Interviewer: A lone histidine sits on a loop at this site, which also takes in a helix and neighboring strands. The target is a DUF167 domain-containing protein from a Candidatus Woesearchaeota archaeon.

Its sequence is: MSTTLDIKSHIHNNLLNIKVVPHSSQNKIKIESGQIKVYLQAPPEKDKANLALLKFLNKECGLKAVIKSGLHSREKVLEIIN

The starting nanobody is: QVQLAESGGGLVQAGGSLRLSCAASGRTSSLYFMGWFRQAPGKERDFVAGINWLFGIIYYADSVKGRFTITRDNYKNTLYLQMDSLKPEDTAVYYCKGYFYLEGLDGNAAVWGQGTLVTVSS

Predicted starting complex, target first:
Amino acid sequence: MSTTLDIKSHIHNNLLNIKVVPHSSQNKIKIESGQIKVYLQAPPEKDKANLALLKFLNKECGLKAVIKSGLHSREKVLEIIN
Amino acid sequence: QVQLAESGGGLVQAGGSLRLSCAASGRTSSLYFMGWFRQAPGKERDFVAGINWLFGIIYYADSVKGRFTITRDNYKNTLYLQMDSLKPEDTAVYYCKGYFYLEGLDGNAAVWGQGTLVTVSS
């Protein structure tokens, strides 16, 4: 089962809700209790974590995204660009 | 409020080139993403290329990779789309879209330009 396929099934009206967990040992995505968590090696500084998030989702999942809300929060709503 | 103005559309033969411009004006300090979309007759508006103003991340639609180049001029708040090796299927109205933060709110808003027509003939 592809993690990429599971993430895309959570996109509704081009929106994707995620939680960022910075300062992780590896970049990875987990779905826990119906919530998408994106673990990033990046430090917790918001600009660095946000850059890492967008790059990781693009490289690993093929997603093109903007942060619709939560720019300075670990809880984010992403708008997926098609 | 932010306003976007596209220019540079026109008629060109297949294999030719055009450069589109999108000038942003008004309260542009909160602008963080700009991109190009296009709409062919009878079709939905599709993403072409975009750039995250804040982080410099560039996206291209697969159909234009290697032929189109997006660039920006931060001084003029202007987005450019260099379109090379144009094909008849690139014929569309091209729209600029800008995203900006709402100060004091945890959210964003978006604005569209009026569009510029690109016609590619064989």

How do they meet?

Designer: The binder's CDR2 lies against the helix, CDR1 and some framework residues cover the strands, and CDR3 runs along a strand to the loop. All structures and outcomes here are computed predictions, with no experimental measurement behind them. Numbering is sequential along each chain, not by an antibody scheme.

Interviewer: Take the binder's Tyr101 to Gly, in CDR3. The tyrosine rests against the target's Leu71.

Designer: That swap is computed to be unfavorable. Glycine keeps no lasting contact, and the binder's Tyr99, Asp106 and Asn108 each lose a hydrogen bond. Trading a ring for a flexible residue probably loosens the loop. The starting design remains the current lead.

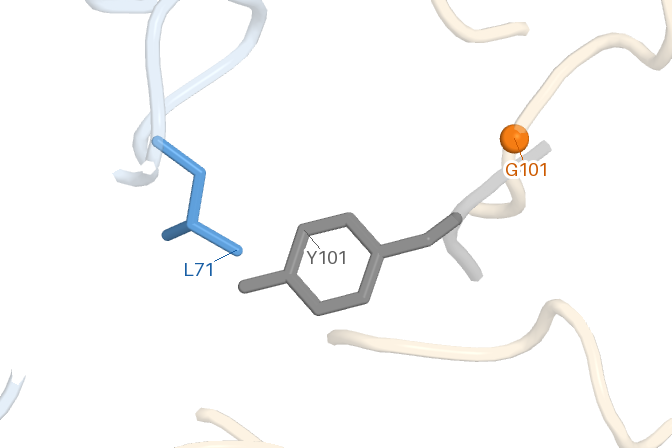
Tyr101 to Gly beside the target's Leu71, with the old side chain in gray, the new residue in orange and the target in blue. Dashes in these pictures mark polar contacts in a single prediction; the description keeps to bonds found in a majority of the models.

Interviewer: What about Phe33 to Ala in CDR1, where the ring covers the target's Val66 and Ile81?

Designer: The modelled interface deteriorates. Alanine reaches neither residue, and hydrogen bonds to the target's backbone disappear elsewhere, though the binder's Phe55 picks up the target's Leu71. This hydrophobic patch seems to need a larger partner.

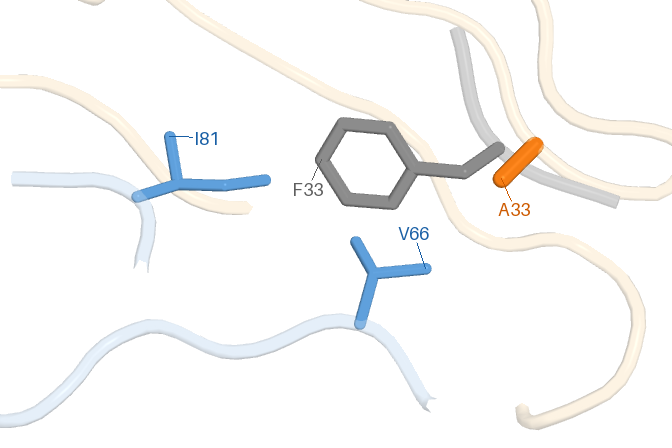
Phe33 to Ala, with the target's Val66 and Ile81.

Interviewer: Asn108 in CDR3 hydrogen-bonds to the target's Ile67 backbone and to Lys68, with which it also pairs backbone to backbone. What does Asn108 to Trp do?

Designer: It is expected to hurt. Tryptophan leans on both residues but makes none of those bonds. A strand's exposed backbone offers polar groups, and bulk apparently cannot replace pairing with them.

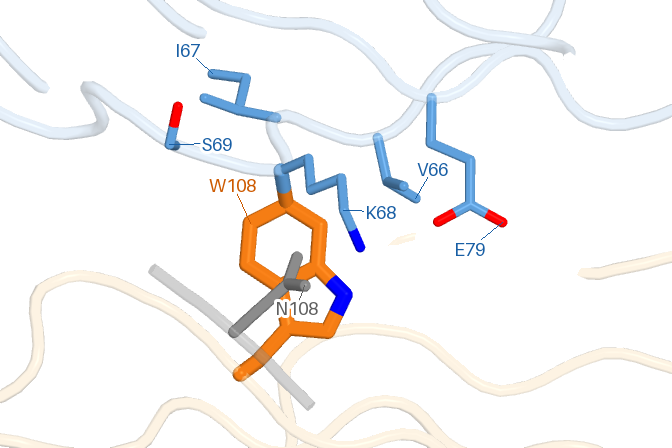
Asn108 to Trp among the target's Val66, Ile67, Lys68, Ser69 and Glu79.

Interviewer: And Tyr59 to Leu in CDR2? The tyrosine lies against the target's Asn58 and Lys64 and hydrogen-bonds to the backbone of its Ala65.

Designer: This mutant is much less likely to bind, by the model. It has no reliable placement on the target, so there are no new contacts to read. Leucine lacks both the flat ring and the hydroxyl, and either could matter.

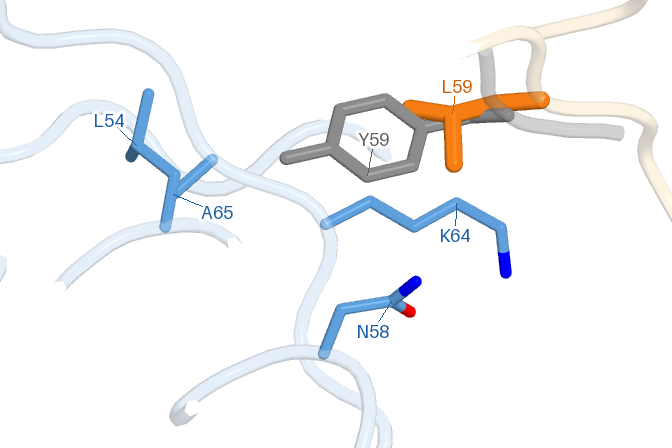
Tyr59 to Leu, with the target's Leu54, Asn58, Lys64 and Ala65.

Interviewer: Tyr99 in CDR3 touches the target's Val66 and Glu79, hydrogen-bonding to the latter. How does Tyr99 to Trp fare?

Designer: The modelled interface is essentially unchanged. Tryptophan still meets Val66 and bonds to Glu79, presumably because it too is a large aromatic with a hydrogen to donate. The current lead keeps its tyrosine.

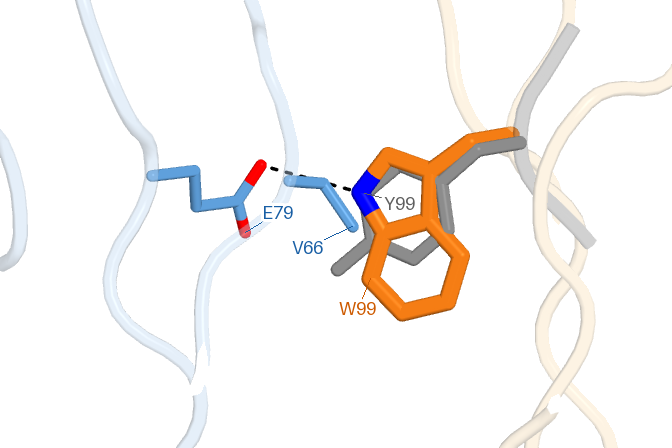
Tyr99 to Trp beside the target's Val66 and Glu79.

Interviewer: Consider Ile57 to Gly in CDR2. The isoleucine sits on Leu51 and Leu54 of the target's helix.

Designer: That is computed to be strongly unfavorable. Glycine has no stable contact, and the bonds to the target's Ala65 and Gly70 backbones go too. The isoleucine likely shields the leucines from water and helps seat the binder.

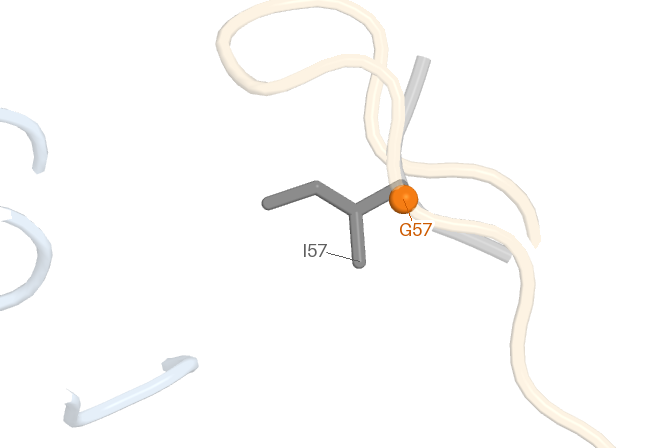
Ile57 to Gly, with the old binder laid onto the new pose and no target residue near enough to draw.

Interviewer: What of Tyr59 to Gly, at the binder position that meets the target's Asn58, Lys64 and Ala65?

Designer: The modelled interface deteriorates sharply, and no dependable binding arrangement emerges. With the side chain gone, CDR2 plausibly loses an anchor between helix and strand.

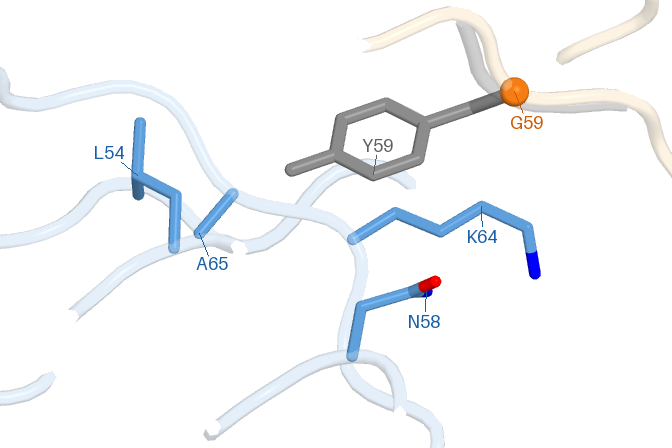
Tyr59 to Gly, laid onto the earlier pose, with the target's Leu54, Asn58, Lys64 and Ala65.

Interviewer: And Tyr59 to Val, starting from those same contacts?

Designer: It is expected to hurt greatly. Again the binder's position is uncertain. Valine is short and branched, and together with leucine it suggests that hydrophobicity alone is not enough here.

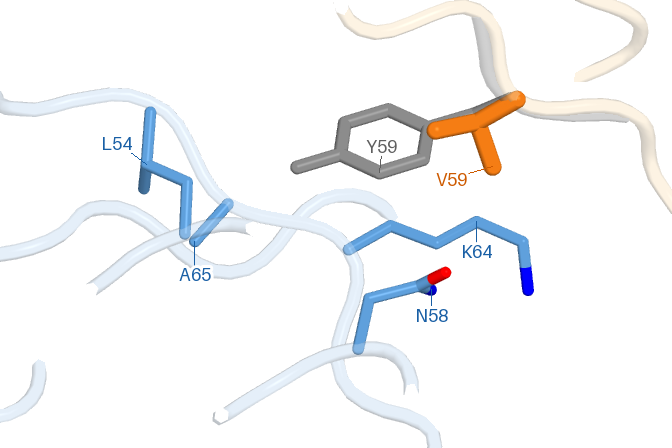
Tyr59 to Val, placed on the earlier pose, near the target's Leu54, Asn58, Lys64 and Ala65.

Interviewer: Tyr59 to Ser exchanges that same tyrosine for a small side chain with a hydroxyl. What follows?

Designer: The mutant is less likely to bind, by the model, though the drop is smaller than for the other swaps here. The binder sits differently, with serine only grazing the target's Lys64, Ile81 and Asn82. A hydroxyl probably needs the ring's length to reach the target's Ala65.

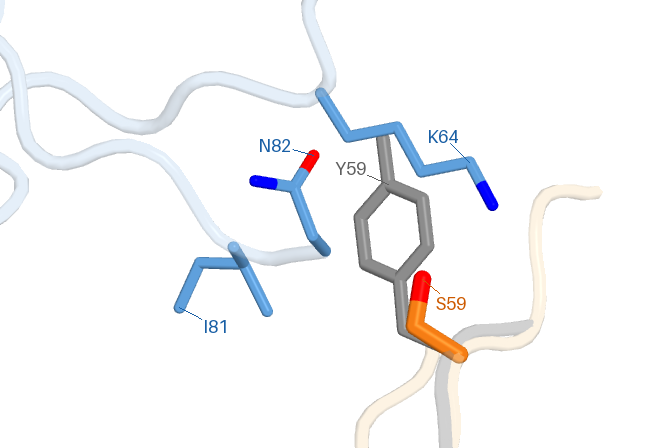
Tyr59 to Ser, with the old binder laid onto the new pose beside the target's Lys64, Ile81 and Asn82.

Interviewer: How about Tyr99 to His, where the binder's tyrosine covers the target's Val66 and bonds to its Glu79?

Designer: It is computed to be unfavorable. Histidine hardly reaches either, and the binder's Asp106 and Asn108 each lose a bond to the target's backbone. Since tryptophan is tolerated, the smaller, more polar ring may simply underfill the space.

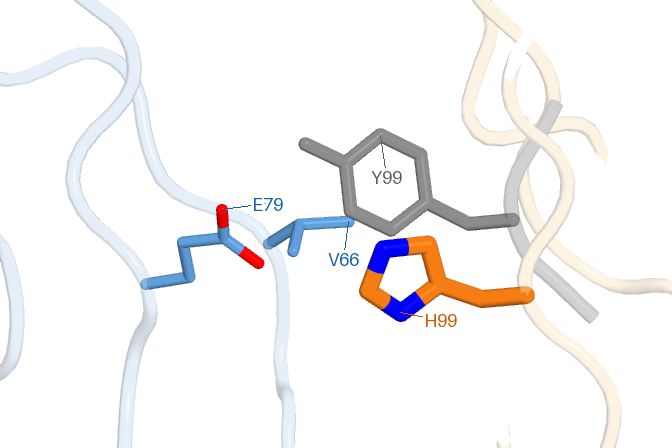
Tyr99 to His, with the target's Val66 and Glu79.

Interviewer: The binder's own Leu54, in CDR2, has no lasting contact with the target. What happens with Leu54 to Arg?

Designer: The modelled interface improves, and this mutant becomes the current lead. Arginine forms a salt bridge with the target's Asp47. In CDR3, Tyr101 gains hydrogen bonds to the target's Gly70 and Leu71 backbones, and Glu103 gains one to the target's His72. A long, positive side chain apparently reaches a charge that leucine cannot use.

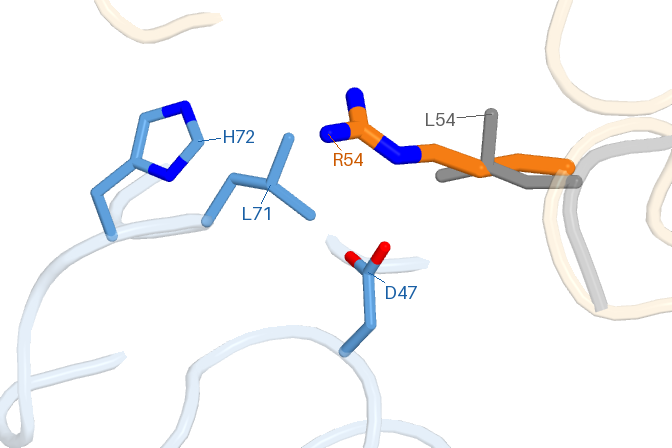
Leu54 to Arg, with the target's Asp47, Leu71 and His72.

Interviewer: On that background, take Asn108 to Asp. The binder's asparagine bonds to the target's Ile67 and Lys68.

Designer: That swap is expected to hurt. Aspartate only brushes Lys68, and CDR3 loses bonds to the target's Gly70, Leu71 and His72. A negative charge near lysine looks attractive, but aspartate lacks the amide's hydrogen donor, which the strand probably needs in just that spot.

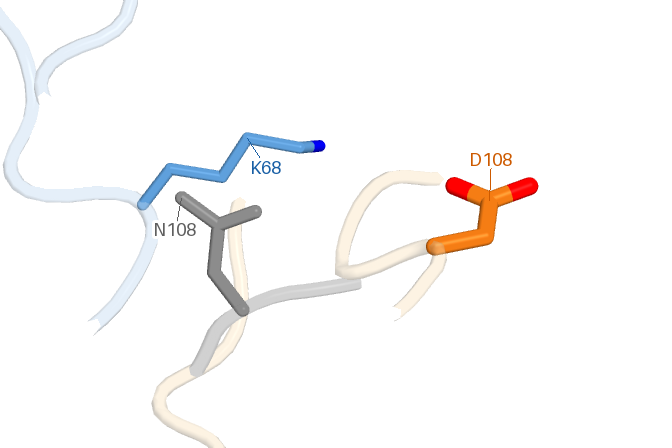
Asn108 to Asp near the target's Lys68, with the old binder laid onto the new pose.

Interviewer: Ala110 in CDR3 makes no regular contact with the target. What does Ala110 to Tyr give?

Designer: A mutant far less likely to bind, by the model. Tyrosine finds no steady partner either, while the binder's Tyr101 and Glu103 lose their bonds to the target's loop. Direct contacts don't explain so large an effect; the bulk may reshape CDR3.

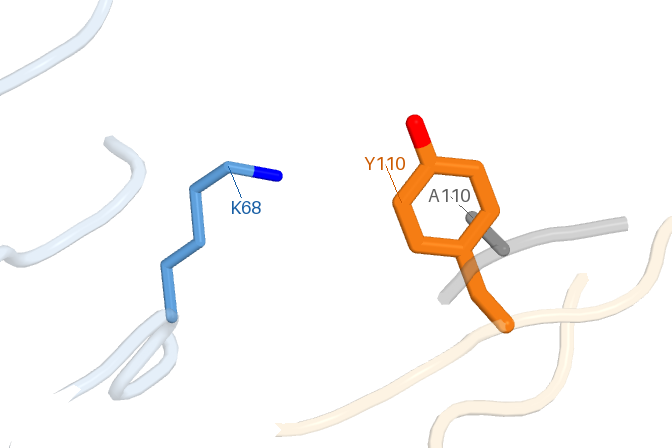
Ala110 to Tyr, with the target's Lys68.

Interviewer: And Asp106 to Ser? This CDR3 aspartate hydrogen-bonds to the backbone of the target's Gly70 and Leu71.

Designer: The modelled interface deteriorates. Serine merely skims the target's Lys68 and Ser69. The binder's Tyr101 and Glu103 each lose a bond, although its Tyr99 gains contact with the target's Ile81. A carboxylate can accept hydrogen bonds from successive backbone amides, which serine is probably too short to do.

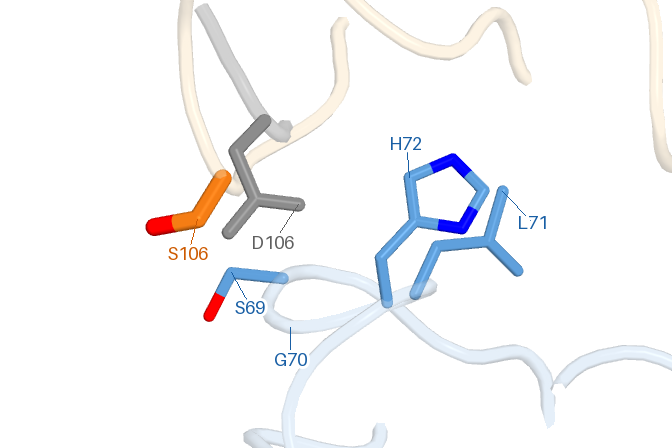
Asp106 to Ser beside the target's Ser69, Gly70, Leu71 and His72.

Interviewer: What about Ile57 to Glu, at the binder position resting on the target's Leu51 and Leu54?

Designer: It is computed to be unfavorable. Glutamate turns to the target's Lys55 and hydrogen-bonds to its Asn58. Some packing appears elsewhere, but the binder's Tyr101 and Glu103 lose their loop bonds. As with glycine, leaving the two leucines is the likely cost.

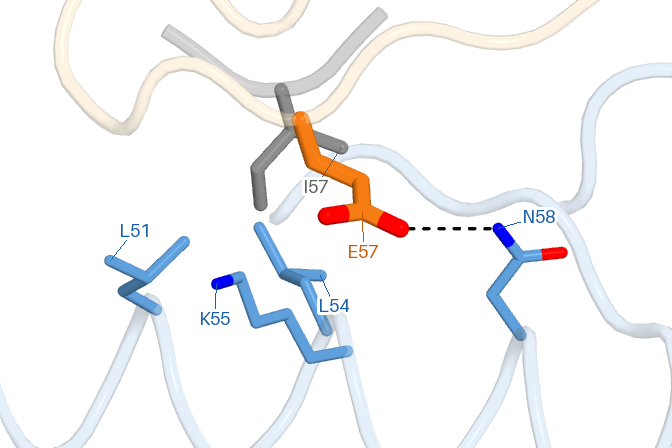
Ile57 to Glu, with the target's Leu51, Leu54, Lys55 and Asn58.

Interviewer: Glu103 in CDR3 lies against the target's His72 and bonds to it. How does Glu103 to Trp compare?

Designer: It is expected to hurt. Tryptophan holds no contact, and the binder's Tyr101 loses its bonds to the target's Gly70 and Leu71. The glutamate may help hold this stretch of CDR3 in a way the bulky ring cannot.

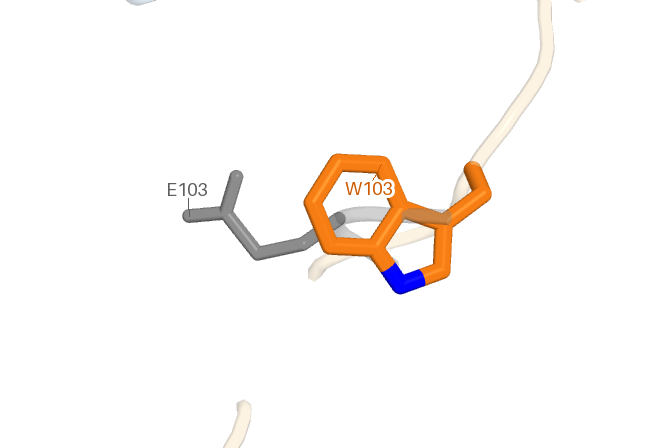
Glu103 to Trp, with the old binder laid onto the new pose and no target residue within drawing range.

Interviewer: Phe33 to Tyr adds a hydroxyl to the CDR1 ring over the target's Val66 and Ile81. What is the effect?

Designer: The modelled interface deteriorates severely. The ring still covers both residues, while CDR3 exchanges some contacts with the target's loop for others, so contacts alone don't account for the size. One possibility is that the hydroxyl is buried without a partner.

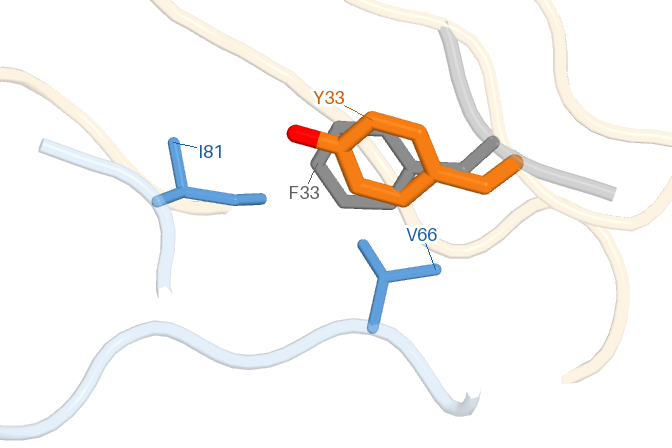
Phe33 to Tyr against the target's Val66 and Ile81.

Interviewer: And Phe55 to Tyr in CDR2? That ring lies along the target's Asp47, Asn50, Leu51 and Leu54.

Designer: This is computed to be favorable, and it joins Arg54 in the current lead. Tyrosine keeps the packing and adds hydrogen bonds to Asp47 and Asn50, so here the hydroxyl probably pays its way. The binder's Tyr32 also gains the target's Leu71. Its Arg54 comes close to the target's Lys46, a possible repulsion that seems to be outweighed.

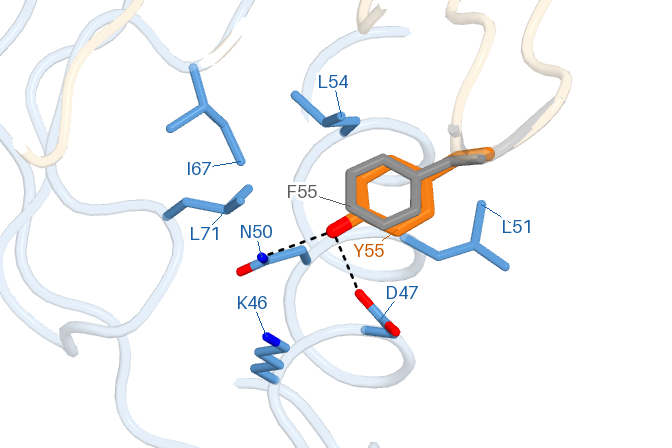
Phe55 to Tyr, with target residues including Lys46, Asp47, Asn50, Leu51 and Leu54.

Interviewer: Gly107 in CDR3 just grazes the target's Lys68 and Ser69. What does Gly107 to Val do?

Designer: It is expected to help, and the current lead takes it up. Valine settles against Ser69, and the binder's Arg54 reaches the target's Leu71. The binder's Tyr101 takes over the target's His72 from Glu103, while its Asp106 gives up a side-chain bond to the target's Gly70. Valine may fill a small gap and stiffen the loop.

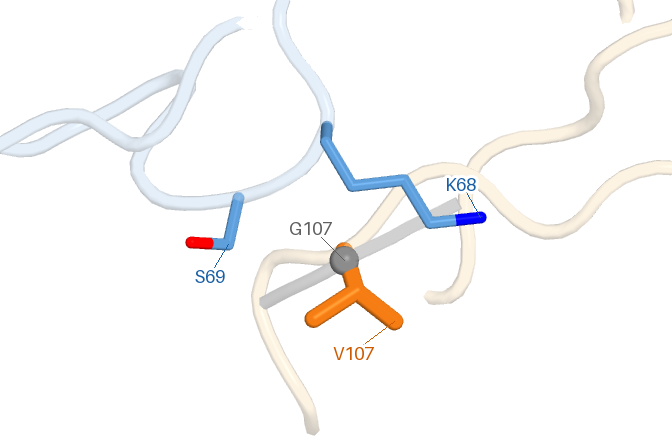
Gly107 to Val beside the target's Lys68 and Ser69.

Interviewer: Which design is best overall?

Designer: The one combining Leu54 to Arg, Phe55 to Tyr and Gly107 to Val. By the model it is far more likely to bind than the start, and its interface is predicted with confidence.

Its sequence is: QVQLAESGGGLVQAGGSLRLSCAASGRTSSLYFMGWFRQAPGKERDFVAGINWRYGIIYYADSVKGRFTITRDNYKNTLYLQMDSLKPEDTAVYYCKGYFYLEGLDVNAAVWGQGTLVTVSS

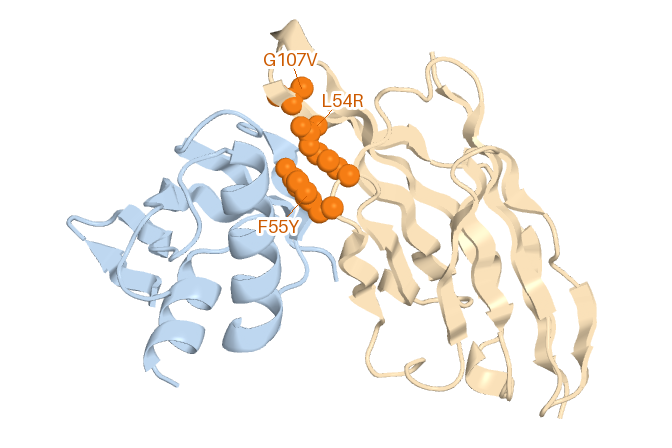
The whole final complex, with the target in pale blue, the binder in pale orange and the side chains that differ from the start as orange spheres.

Interviewer: So what does this target want from a binder?

Designer: Along the helix, the predictions favor a positive side chain at binder position 54 for the target's Asp47, a tyrosine at 55 that both packs and hydrogen-bonds, and a hydrophobic residue at 57. The binder's Tyr59 looks like an anchor, since every replacement tried is computed to be unfavorable.

Over the strands, they favor phenylalanine at binder position 33 and a large aromatic donor, tyrosine or tryptophan, at 99. The binder's Phe37 and Phe47 cover the target's Ile81, and its Lys97 pairs with the target's Glu79, though no swap tests those. Further along CDR3, the preference is for a ring at 101, aspartate at 106 and asparagine at 108 to meet the target's backbone, with valine between those two.

They argue against stripping away packing side chains, putting a negative charge at binder position 57 or 108, adding a hydroxyl at 33, or placing large rings at 103, 108 or 110.